The target is a lipocalin-like domain-containing protein from Flavobacterium circumlabens, and the chain modelled here may be one domain of it. The binder is a nanobody of 115 residues, and both chains are numbered sequentially. Every structure and every binding outcome described below is computed by a model; none has been measured.

Target sequence: MDTSKENPLNGKWNWVSSTGGFIGSTLTPASEKKTMTIEISNSTIKKYENGNLLSENTFSIKNQNSIYGDNKKMIVIENMPSQSFEIKDNKLYLNDECHDCYQSEYIRIK

Starting binder sequence: QVQLQESGGGLVQAGGSLRLSCAVSGITVSFNAMYWYRQAPGKQRELVAIIHYSGRPEYADSAKGRFTISRDNTKNTVYLQMDNLKPEDTAVYYCNAQMNGDDYWGQGTQVTVSS

Structure prediction before any mutation:
């Protein structure tokens, strides 16, 4: 298959904000003084911080019950916590599967 | 199998310090949020501190400015440095990890602060 948008996760995504935490805060590139980017190509997810590659993993997509609701689509990486996700238009929402953790918003740049 | 084992508790006078450790196996502390909870007799277990997988710490109001959560990724160990301890900090302290909706708890370590 080509590099088109047949997998809706494929592409590059810039971090916009994360909301949650124990205190109930909103984190942004300005407040954290950093940028983050996710690059997804088929079954590979790369995470960058300030342009530097932090991690590169193989993932699969599974439907599972989430702490945020039943039957959510999940990014699953072996030996790592899963993240539920939702795509609306050009935005990707990633949710940590832990209490007092963060729900994050990304915007597509490619 | 996931195992969490706390240590470093004990009896200390008010104003003193203790450092708790949580040795972790079966999960990687740098991939997970890691938590310290405490439970005093007759009270509900309450969150004291969290270290997010990014390394960002957060604290309950009762702990801010006195407690510091940290981790050593090489030893897969989480710490709670407790300074300026008060009698109301007396409790069993528990290390906790949460992964994919499951909770993992240590057996706890007793901290007793005398006045």
């Amino acid at each position: 298959m080509d590099t088109s948008k047949e997998n809706p996760l494929n592409g590059k995504w810039n971090w916009v904000s994360s909301t949650g935490g124990f205190i109930g805060s909103t984190l942004t590139p300005a407040s954290e003084k950093k940028t983050m980017t996710i690059e997804i190509s088929n079954s590979t997810i790369k995470k960058y911080e300030n342009g530097n590659l932090l991690s590169e993993n193989t993932f699969s997509i599974k439907n599972q019950n989430s702490i945020y609701g039943d039957n959510k689509k999940m990014i699953v990486i072996e030996n790592m916590p899963s993240q539920s996700f939702e795509i609306k238009d050009n935005k990707l929402y990633l949710n940590d599967e832990c209490h007092d953790c963060y729900q994050s918003e990304y915007i597509r740049i490619k | 199998q996931v195992q969490l084992q706390e240590s470093g508790g004990g009896l200390v006078q008010a104003g003193g310090s203790l450092r708790l450790s949580c040795a972790v196996s079966g999960i990687t502390v740098s991939f997970n949020a890691m938590y310290w909870y405490r439970q005093a007799p007759g009270k509900q277990r309450e969150l004291v501190a969290i270290i997010h997988y990014s390394g960002r710490p957060e604290y309950a109001d009762s702990a801010k400015g006195r407690f510091t959560i940290s981790r050593d990724n090489t030893k897969n160990t989480v710490y709670l440095q407790m300074d300026n301890l008060k009698p109301e900090d007396t409790a069993v302290y528990y290390c906790n990890a949460q992964m994919n909706g499951d909770d993992y708890w240590g057996q706890g370590t007793q901290v007793t602060v005398s006045s």

The starting design lies across several target loops and the neighbouring strand residue Tyr102. In CDR1, the binder's Phe31 and Asn32 rest on the target's Met80 and Pro81, while Tyr35 hydrogen-bonds to the backbone of His99. In CDR2, Ile50 lies against Asp100, His52 against Tyr102, and Tyr53 contacts Asp96. Arg56 reaches Leu27, forms a salt bridge with Glu32 and hydrogen-bonds to Tyr102; Glu58 holds the backbone of Phe22 and Ile23. Framework residues Leu47 and Ala60 also touch Phe22. In CDR3, Gln98 meets His99, Met99 covers Met80 and Pro81, and Asn100 bonds to the backbone of Ser82. This design is the first current lead.

The first mutant combines F31L in CDR1 with Q98E in CDR3. Phe31 sits on the target's Met80, and Gln98 both contacts His99 and hydrogen-bonds to its backbone. The binder with F31L and Q98E is a far weaker predicted hit than the current lead, which is retained. The model places neither new side chain reliably. One plausible reason is that Glu98 brings a negative charge close to the target's Glu97.

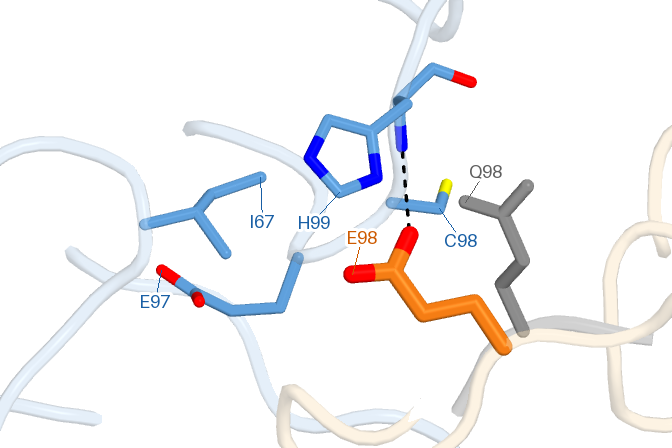
Q98E near the target's Ile67, Glu97, Cys98 and His99, with the old side chain in gray, the new one in orange and target residues in blue. Dashes in these pictures mark polar contacts in a single prediction; a bond that most other predictions lack is treated as absent in the text.

The second mutant pairs Y35K with N100W. Tyr35 hydrogen-bonds to the backbone of His99, and Asn100 to the backbone of Ser82. The two changes together are predicted to hurt binding severely, and the current lead stays. Neither Lys35 nor Trp100 settles into a dependable position, so the contacts cannot say which mutation matters more. Both replace a side chain that was already hydrogen-bonded to the target.

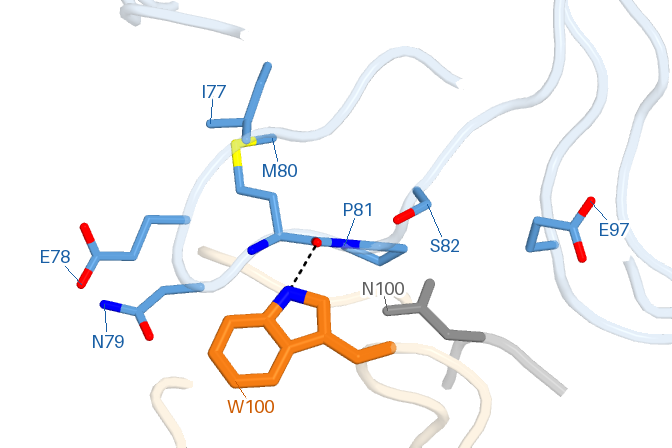
N100W in CDR3, shown with target residues Asn79, Met80, Pro81 and Ser82 among its neighbours.

The third mutant changes two adjacent CDR1 residues, F31V and N32F. Phe31 covers Met80, and Asn32 lies against Pro81. Following F31V and N32F, the target is expected to be bound less well than by the current lead, which is kept. Val31 touches both Met80 and Pro81, and Phe32 stays on Pro81, but the binder's Met99 loses Met80. The smaller Val31 probably offers less hydrophobic surface than phenylalanine, though the pair is not separated here.

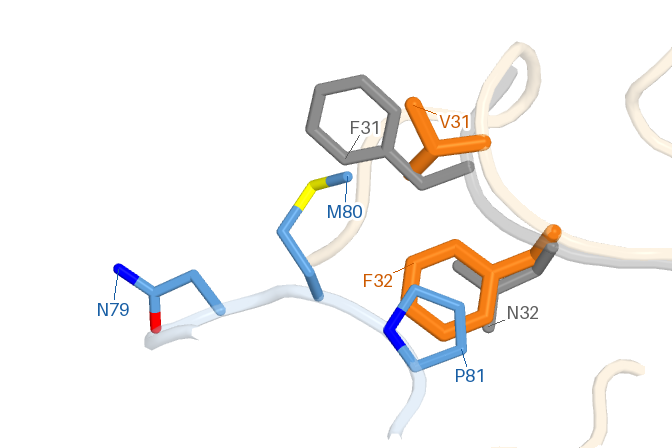
F31V and N32F beside the target's Asn79, Met80 and Pro81.

The fourth mutant carries A33V in CDR1 and Y59P in CDR2. Ala33 makes only slight contact with Cys98 and Cys101, and Tyr59 only grazes Phe22. The model says A33V and Y59P greatly weaken the interface with the target, so neither is carried forward. No trustworthy placement emerges for either residue. Proline restricts the backbone and valine is bulkier than alanine; either could disturb the fit, and the result does not tell them apart.

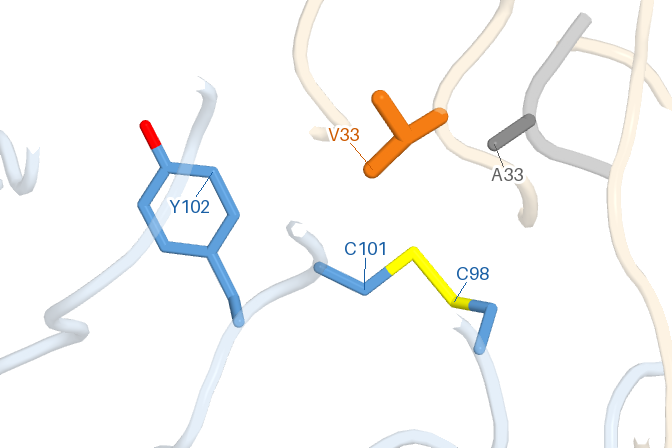
A33V near the target's Cys98, Cys101 and Tyr102.

The fifth mutant makes two CDR3 changes, Q98Y and G101N. Gln98 is bound to His99 and its backbone, while Gly101 has only a faint contact with Glu97. Modeling suggests that, upon Q98Y and G101N, the binder gains affinity for the target, and this mutant becomes the current lead. Tyr98 spreads over Ile67, Glu97, Cys98 and His99, and Asn101 hydrogen-bonds to the backbone of Asn65. Elsewhere, Ala33 contacts Cys98, His52 contacts Cys101 and Asp103 bonds to His99, although Asn100 loses Ser82. The larger aromatic surface at 98 is a likely contributor, with Asn101 possibly helping.

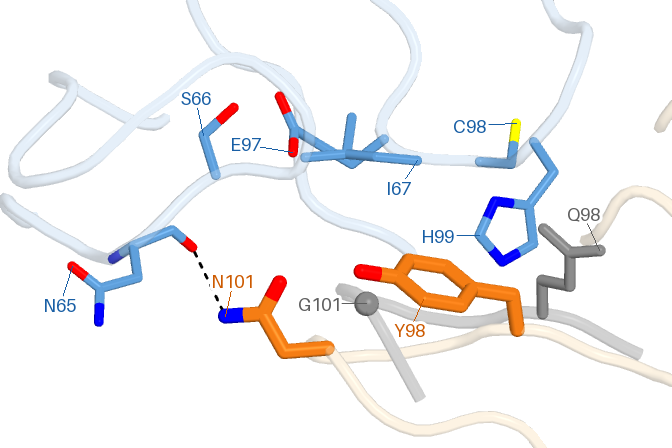
Q98Y and G101N facing the target's Asn65, Ser66, Ile67, Glu97, Cys98 and His99.

The sixth mutant adds Y53H in CDR2 and M99F in CDR3. In the current lead, Tyr53 has marginal contact with Gln83 and Asp96, and Met99 no longer holds a stable contact. The binder with Y53H and M99F is a stronger predicted hit than the current lead and replaces it. His53 keeps only a light touch on Asp96, whereas Phe99 lies on Met80 and Pro81. The hydrophobic ring at 99 is the likelier source of the gain, but the two mutations are not tested apart.

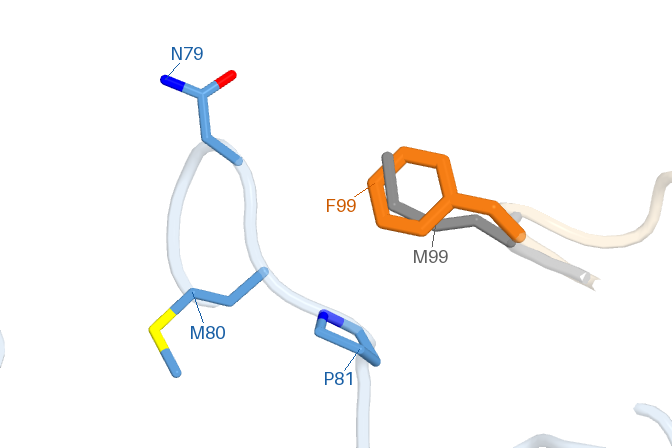
M99F with the target's Asn79, Met80 and Pro81.

The seventh mutant combines H53Y, which restores the original residue, with Y98E. His53 lightly touches Asp96; Tyr98 covers Ile67, Glu97, Cys98 and His99. The pair is predicted to hurt binding badly, and the current lead stands. Neither new residue has a reliable position. Glu98 exchanges an aromatic ring for a negative charge near Glu97, which probably accounts for much of the loss.

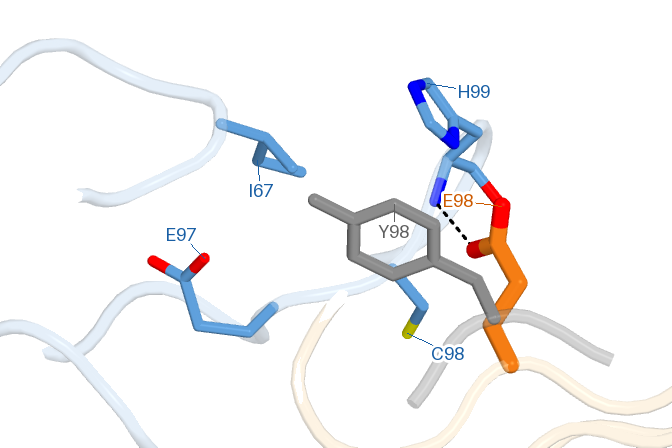
Y98E among the target's Ile67, Glu97, Cys98 and His99.

The eighth mutant removes two hydroxyl groups through Y59F and Y98F. Tyr59 grazes Phe22 and Ile23, while Tyr98 lies over Ile67, Glu97, Cys98 and His99. Following Y59F and Y98F, the target is expected to be bound about as well as by the current lead, which is nevertheless retained. Both phenylalanines reproduce the contacts of the tyrosines they replace. This suggests that the ring at 98 matters more than its hydroxyl.

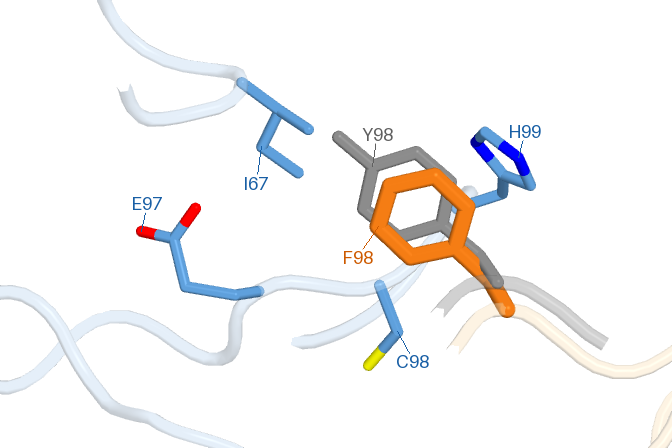
Y98F beside the target's Ile67, Glu97, Cys98 and His99.

The ninth mutant joins R56Q in CDR2 to F99Y in CDR3. Arg56 contacts Leu27, forms a salt bridge with Glu32 and hydrogen-bonds to Tyr102; Phe99 sits on Met80 and Pro81. The model says R56Q and F99Y weaken the interface with the target, and the current lead remains. Gln56 keeps only the bond to Tyr102, and Tyr99 has just slight contact with Asn79, Met80 and Pro81. Uncharged glutamine cannot replace the salt bridge, a probable part of the loss.

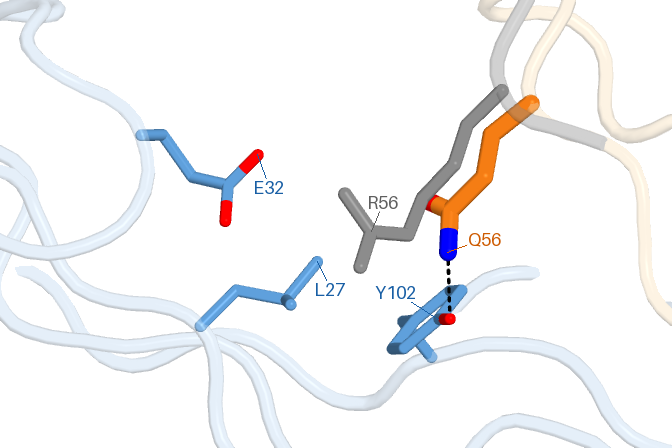
R56Q near the target's Leu27, Glu32 and Tyr102.

The tenth mutant places A33I and Y35T together in CDR1. Ala33 lies against Cys98, and Tyr35 both contacts His99 and hydrogen-bonds to its backbone. Modeling suggests that, upon A33I and Y35T, the binder loses much of its affinity for the target, so the current lead is unchanged. Neither replacement is placed with confidence. Threonine lacks tyrosine's aromatic ring, and isoleucine adds bulk at 33; either may contribute.

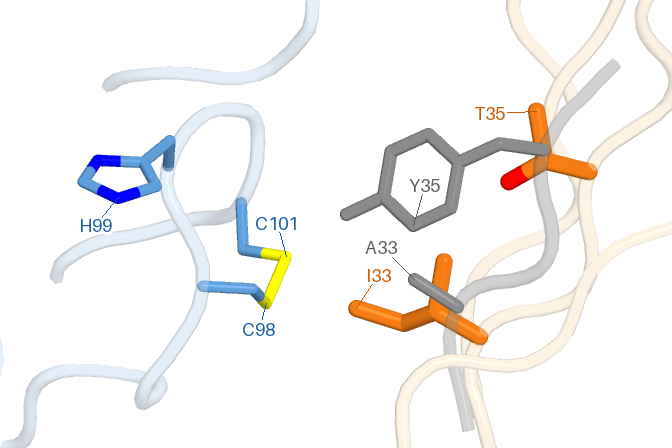
A33I and Y35T by the target's Cys98, His99 and Cys101.

The eleventh mutant unites N32F with Y98E. Asn32 rests on Pro81, and Tyr98 covers Ile67, Glu97, Cys98 and His99. The binder with N32F and Y98E is a far weaker predicted hit than the current lead, which stays. Phe32 reaches both Met80 and Pro81, and Glu98 hydrogen-bonds to His99 and its backbone. Contacts from Tyr35 to His99, His52 to Cys101 and Phe99 to Pro81 disappear, however. The new polar bonds apparently do not repay the loss of the aromatic surface at 98.

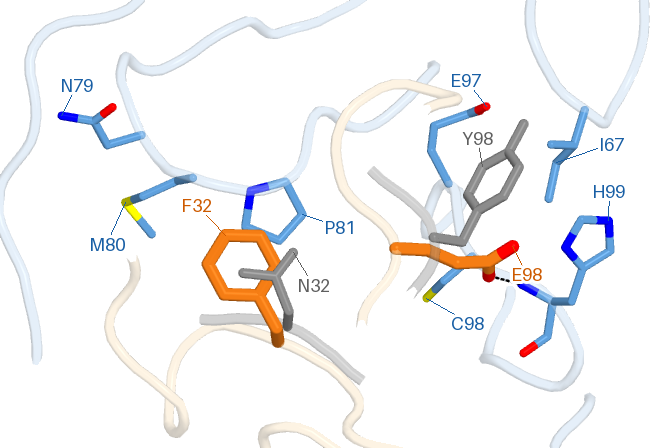
N32F and Y98E with target residues Met80, Pro81, Glu97 and His99 among those drawn.

The twelfth mutant has Y35F in CDR1 and I50P in CDR2. Tyr35 contacts His99 and bonds to its backbone, while Ile50 lies on Phe22. The two mutations are predicted to hurt binding severely, leaving the current lead in place. Neither side chain is modelled reliably. Phe35 lacks the hydroxyl needed for a side-chain hydrogen bond, and proline constrains the chain at 50, so the blame cannot be assigned to one alone.

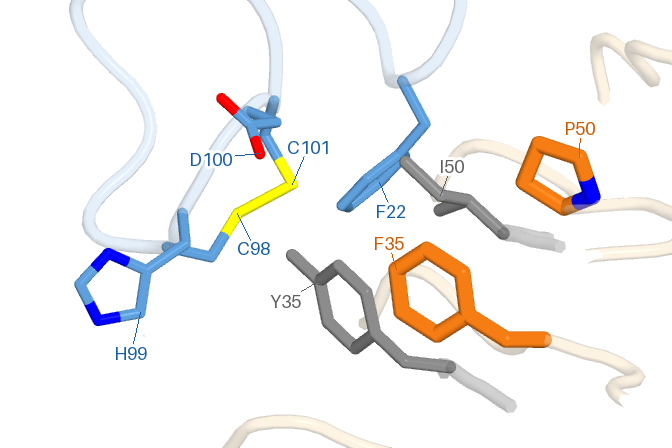
Y35F and I50P near the target's Phe22, Cys98, His99, Asp100 and Cys101.

The thirteenth mutant carries F99L and N101F in CDR3. Phe99 covers Met80 and Pro81, and Asn101 lies against Asn65. Following F99L and N101F, the target is expected to be bound less well than by the current lead, which is kept. Leu99 retains Pro81 but not Met80, whereas Phe101 touches both Asn65 and Ser66. The missing aromatic surface at 99 may explain the decline; the extra contact at 101 does not offset it.

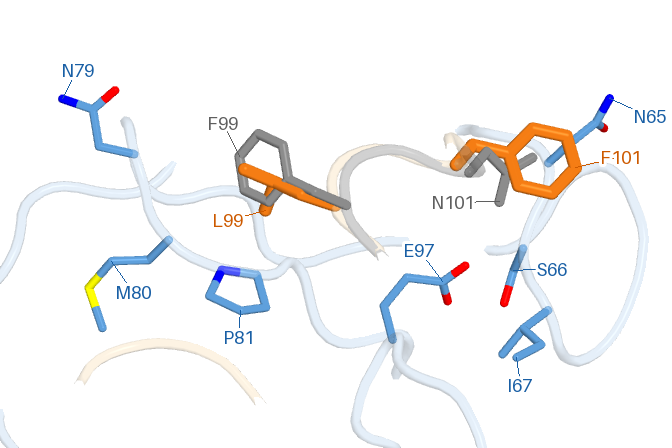
F99L and N101F with target residues Asn65, Ser66, Met80 and Pro81 among those drawn.

The fourteenth mutant pairs Y59E with Y98H. Tyr59 has faint contact with Phe22 and Ile23, and Tyr98 lies over Ile67, Glu97, Cys98 and His99. The model says Y59E and Y98H weaken the interface with the target, and the current lead is retained. Glu59 keeps the same faint contacts. His98 gains a hydrogen bond to His99 but loses Glu97 and Cys98, perhaps because its ring is smaller than tyrosine's.

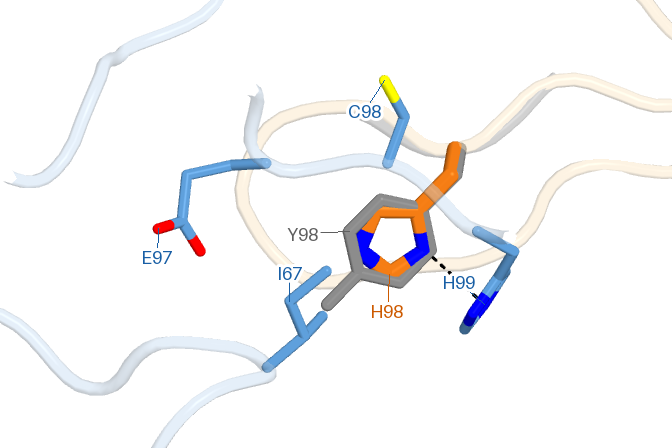
Y98H facing the target's Ile67, Glu97, Cys98 and His99.

The fifteenth mutant combines Y35W with N101S. Tyr35 is in contact with His99 and hydrogen-bonded to its backbone; Asn101 lies on Asn65. Modeling suggests that, upon Y35W and N101S, the binder loses much of its affinity for the target, and the current lead stays. Trp35 contacts Cys101 instead of His99, and Ser101 only grazes Asn65. Ala33, His52 and Asp103 also lose contacts. The larger tryptophan probably does not fit the space that tyrosine fills.

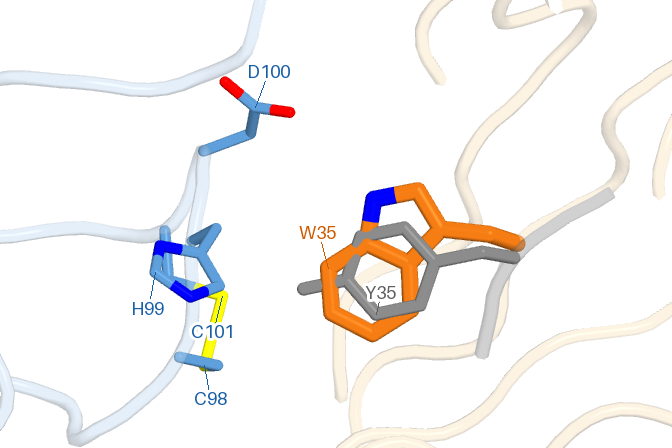
Y35W near the target's Cys98, His99, Asp100 and Cys101.

The sixteenth mutant contains I50V and F99W. Ile50 rests on Phe22, and Phe99 on Met80 and Pro81. The binder with I50V and F99W is a weaker predicted hit than the current lead, which therefore remains. Val50 touches Phe22 only lightly, while Trp99 contacts Asn79 as well as Met80 and Pro81. The shorter valine may cost hydrophobic contact, but the broader reach of Trp99 leaves the result only partly explained.

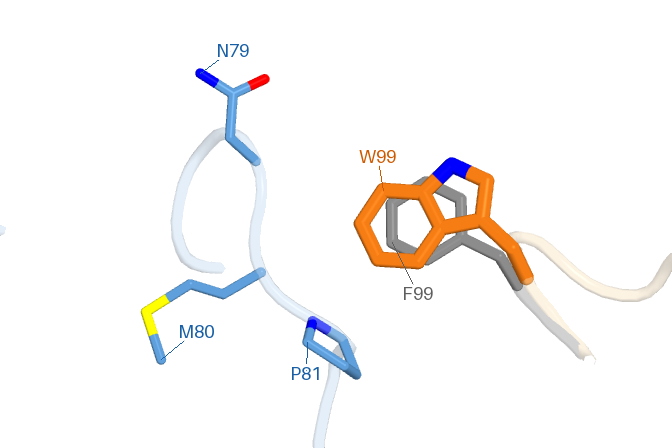
F99W beside the target's Asn79, Met80 and Pro81.

The seventeenth mutant joins N32F to H52Y. Asn32 lies on Pro81, and His52 on Cys101 and Tyr102. The pair is predicted to help binding, and this mutant becomes the current lead. Phe32 covers Met80 and Pro81. Tyr52 keeps Cys101 and Tyr102 and adds hydrogen bonds to the backbone of Phe22 and Asp100. Glu58 gains Ile23 and a bond to Tyr102 but loses Gly21, and Phe99 gives up Met80 and Pro81. Added aromatic surface at both positions is a reasonable explanation, with the shares unresolved.

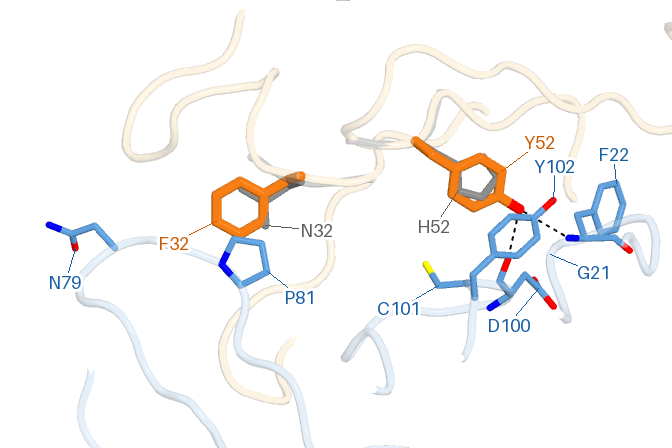
N32F and H52Y with target residues Phe22, Pro81, Asp100, Cys101 and Tyr102 among those drawn.

The eighteenth mutant replaces both of those aromatic residues, with F32L and Y52L. Phe32 covers Met80 and Pro81; Tyr52 contacts Cys101 and Tyr102 and bonds to the backbone of Phe22 and Asp100. Following F32L and Y52L, the target is expected to be bound far less well than by the current lead, which is retained. Leu32 keeps only Pro81, and Leu52 keeps Cys101 and Tyr102 without the hydrogen bonds. Phe99 regains Met80 and Pro81, but Glu58 loses Ile23. Leucine has neither an aromatic ring nor a polar group, a likely handicap at 52.

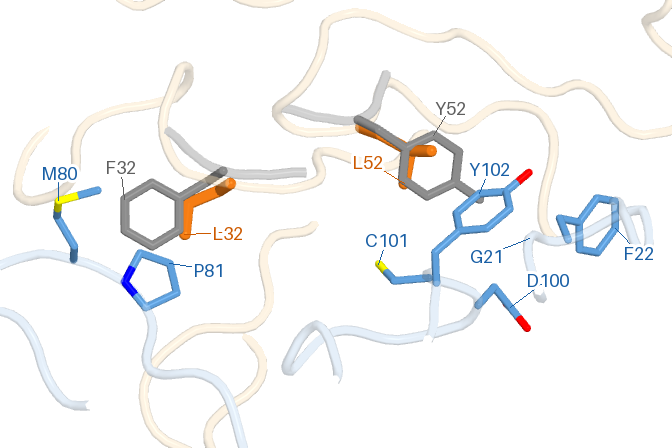
F32L and Y52L with target residues Phe22, Met80, Pro81, Asp100 and Tyr102 among those drawn.

The overall best is thus the seventeenth mutant, which carries N32F, H52Y, Y53H, Q98Y, M99F and G101N relative to the start. It is predicted to bind far better than the starting design, and the model is confident in its interface.

Final binder sequence: QVQLQESGGGLVQAGGSLRLSCAVSGITVSFFAMYWYRQAPGKQRELVAIIYHSGRPEYADSAKGRFTISRDNTKNTVYLQMDNLKPEDTAVYYCNAYFNNDDYWGQGTQVTVSS

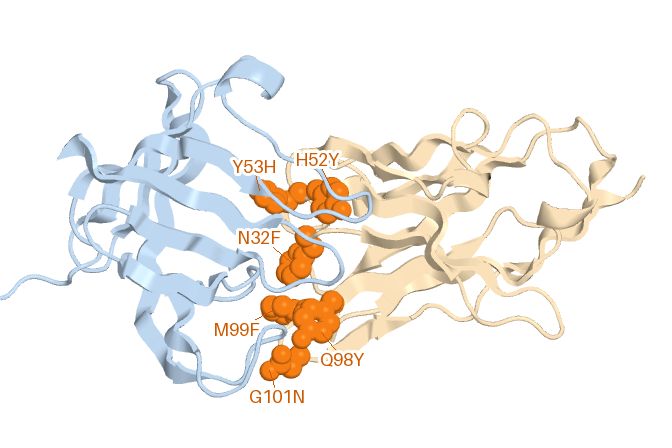
The whole final complex, with the target in pale blue, the binder in pale orange and the side chains that differ from the start as orange spheres.

The predictions favor a binder that offers this target aromatic surface backed by a few well-placed polar groups. Position 98 is the clearest case: tyrosine or phenylalanine suits the patch formed by Ile67, Glu97, Cys98 and His99, histidine appears weaker, and glutamate accompanies a large predicted loss in every mutant that contains it. Near Met80 and Pro81, phenylalanine is favored at 31, 32 and 99, although the evidence always comes from paired mutations, and Phe32 succeeds only in the company of Tyr52. Tyrosine is favored at 52, where it combines ring contacts with hydrogen bonds to the backbone of Phe22 and Asp100.

Tyr35 is best left alone, since lysine, threonine, phenylalanine and tryptophan all appear in much weaker predicted binders, each alongside another change. Arg56 is worth keeping for its salt bridge with Glu32, and Ile50 for its contact with Phe22. A small alanine at 33 and asparagine at 101 are also favored, with less certainty. Position 59 seems to tolerate phenylalanine, while proline there or at 50 is a risk. Above all, the predictions advise against acidic residues beside Glu97 and against trading the aromatic contacts for smaller side chains.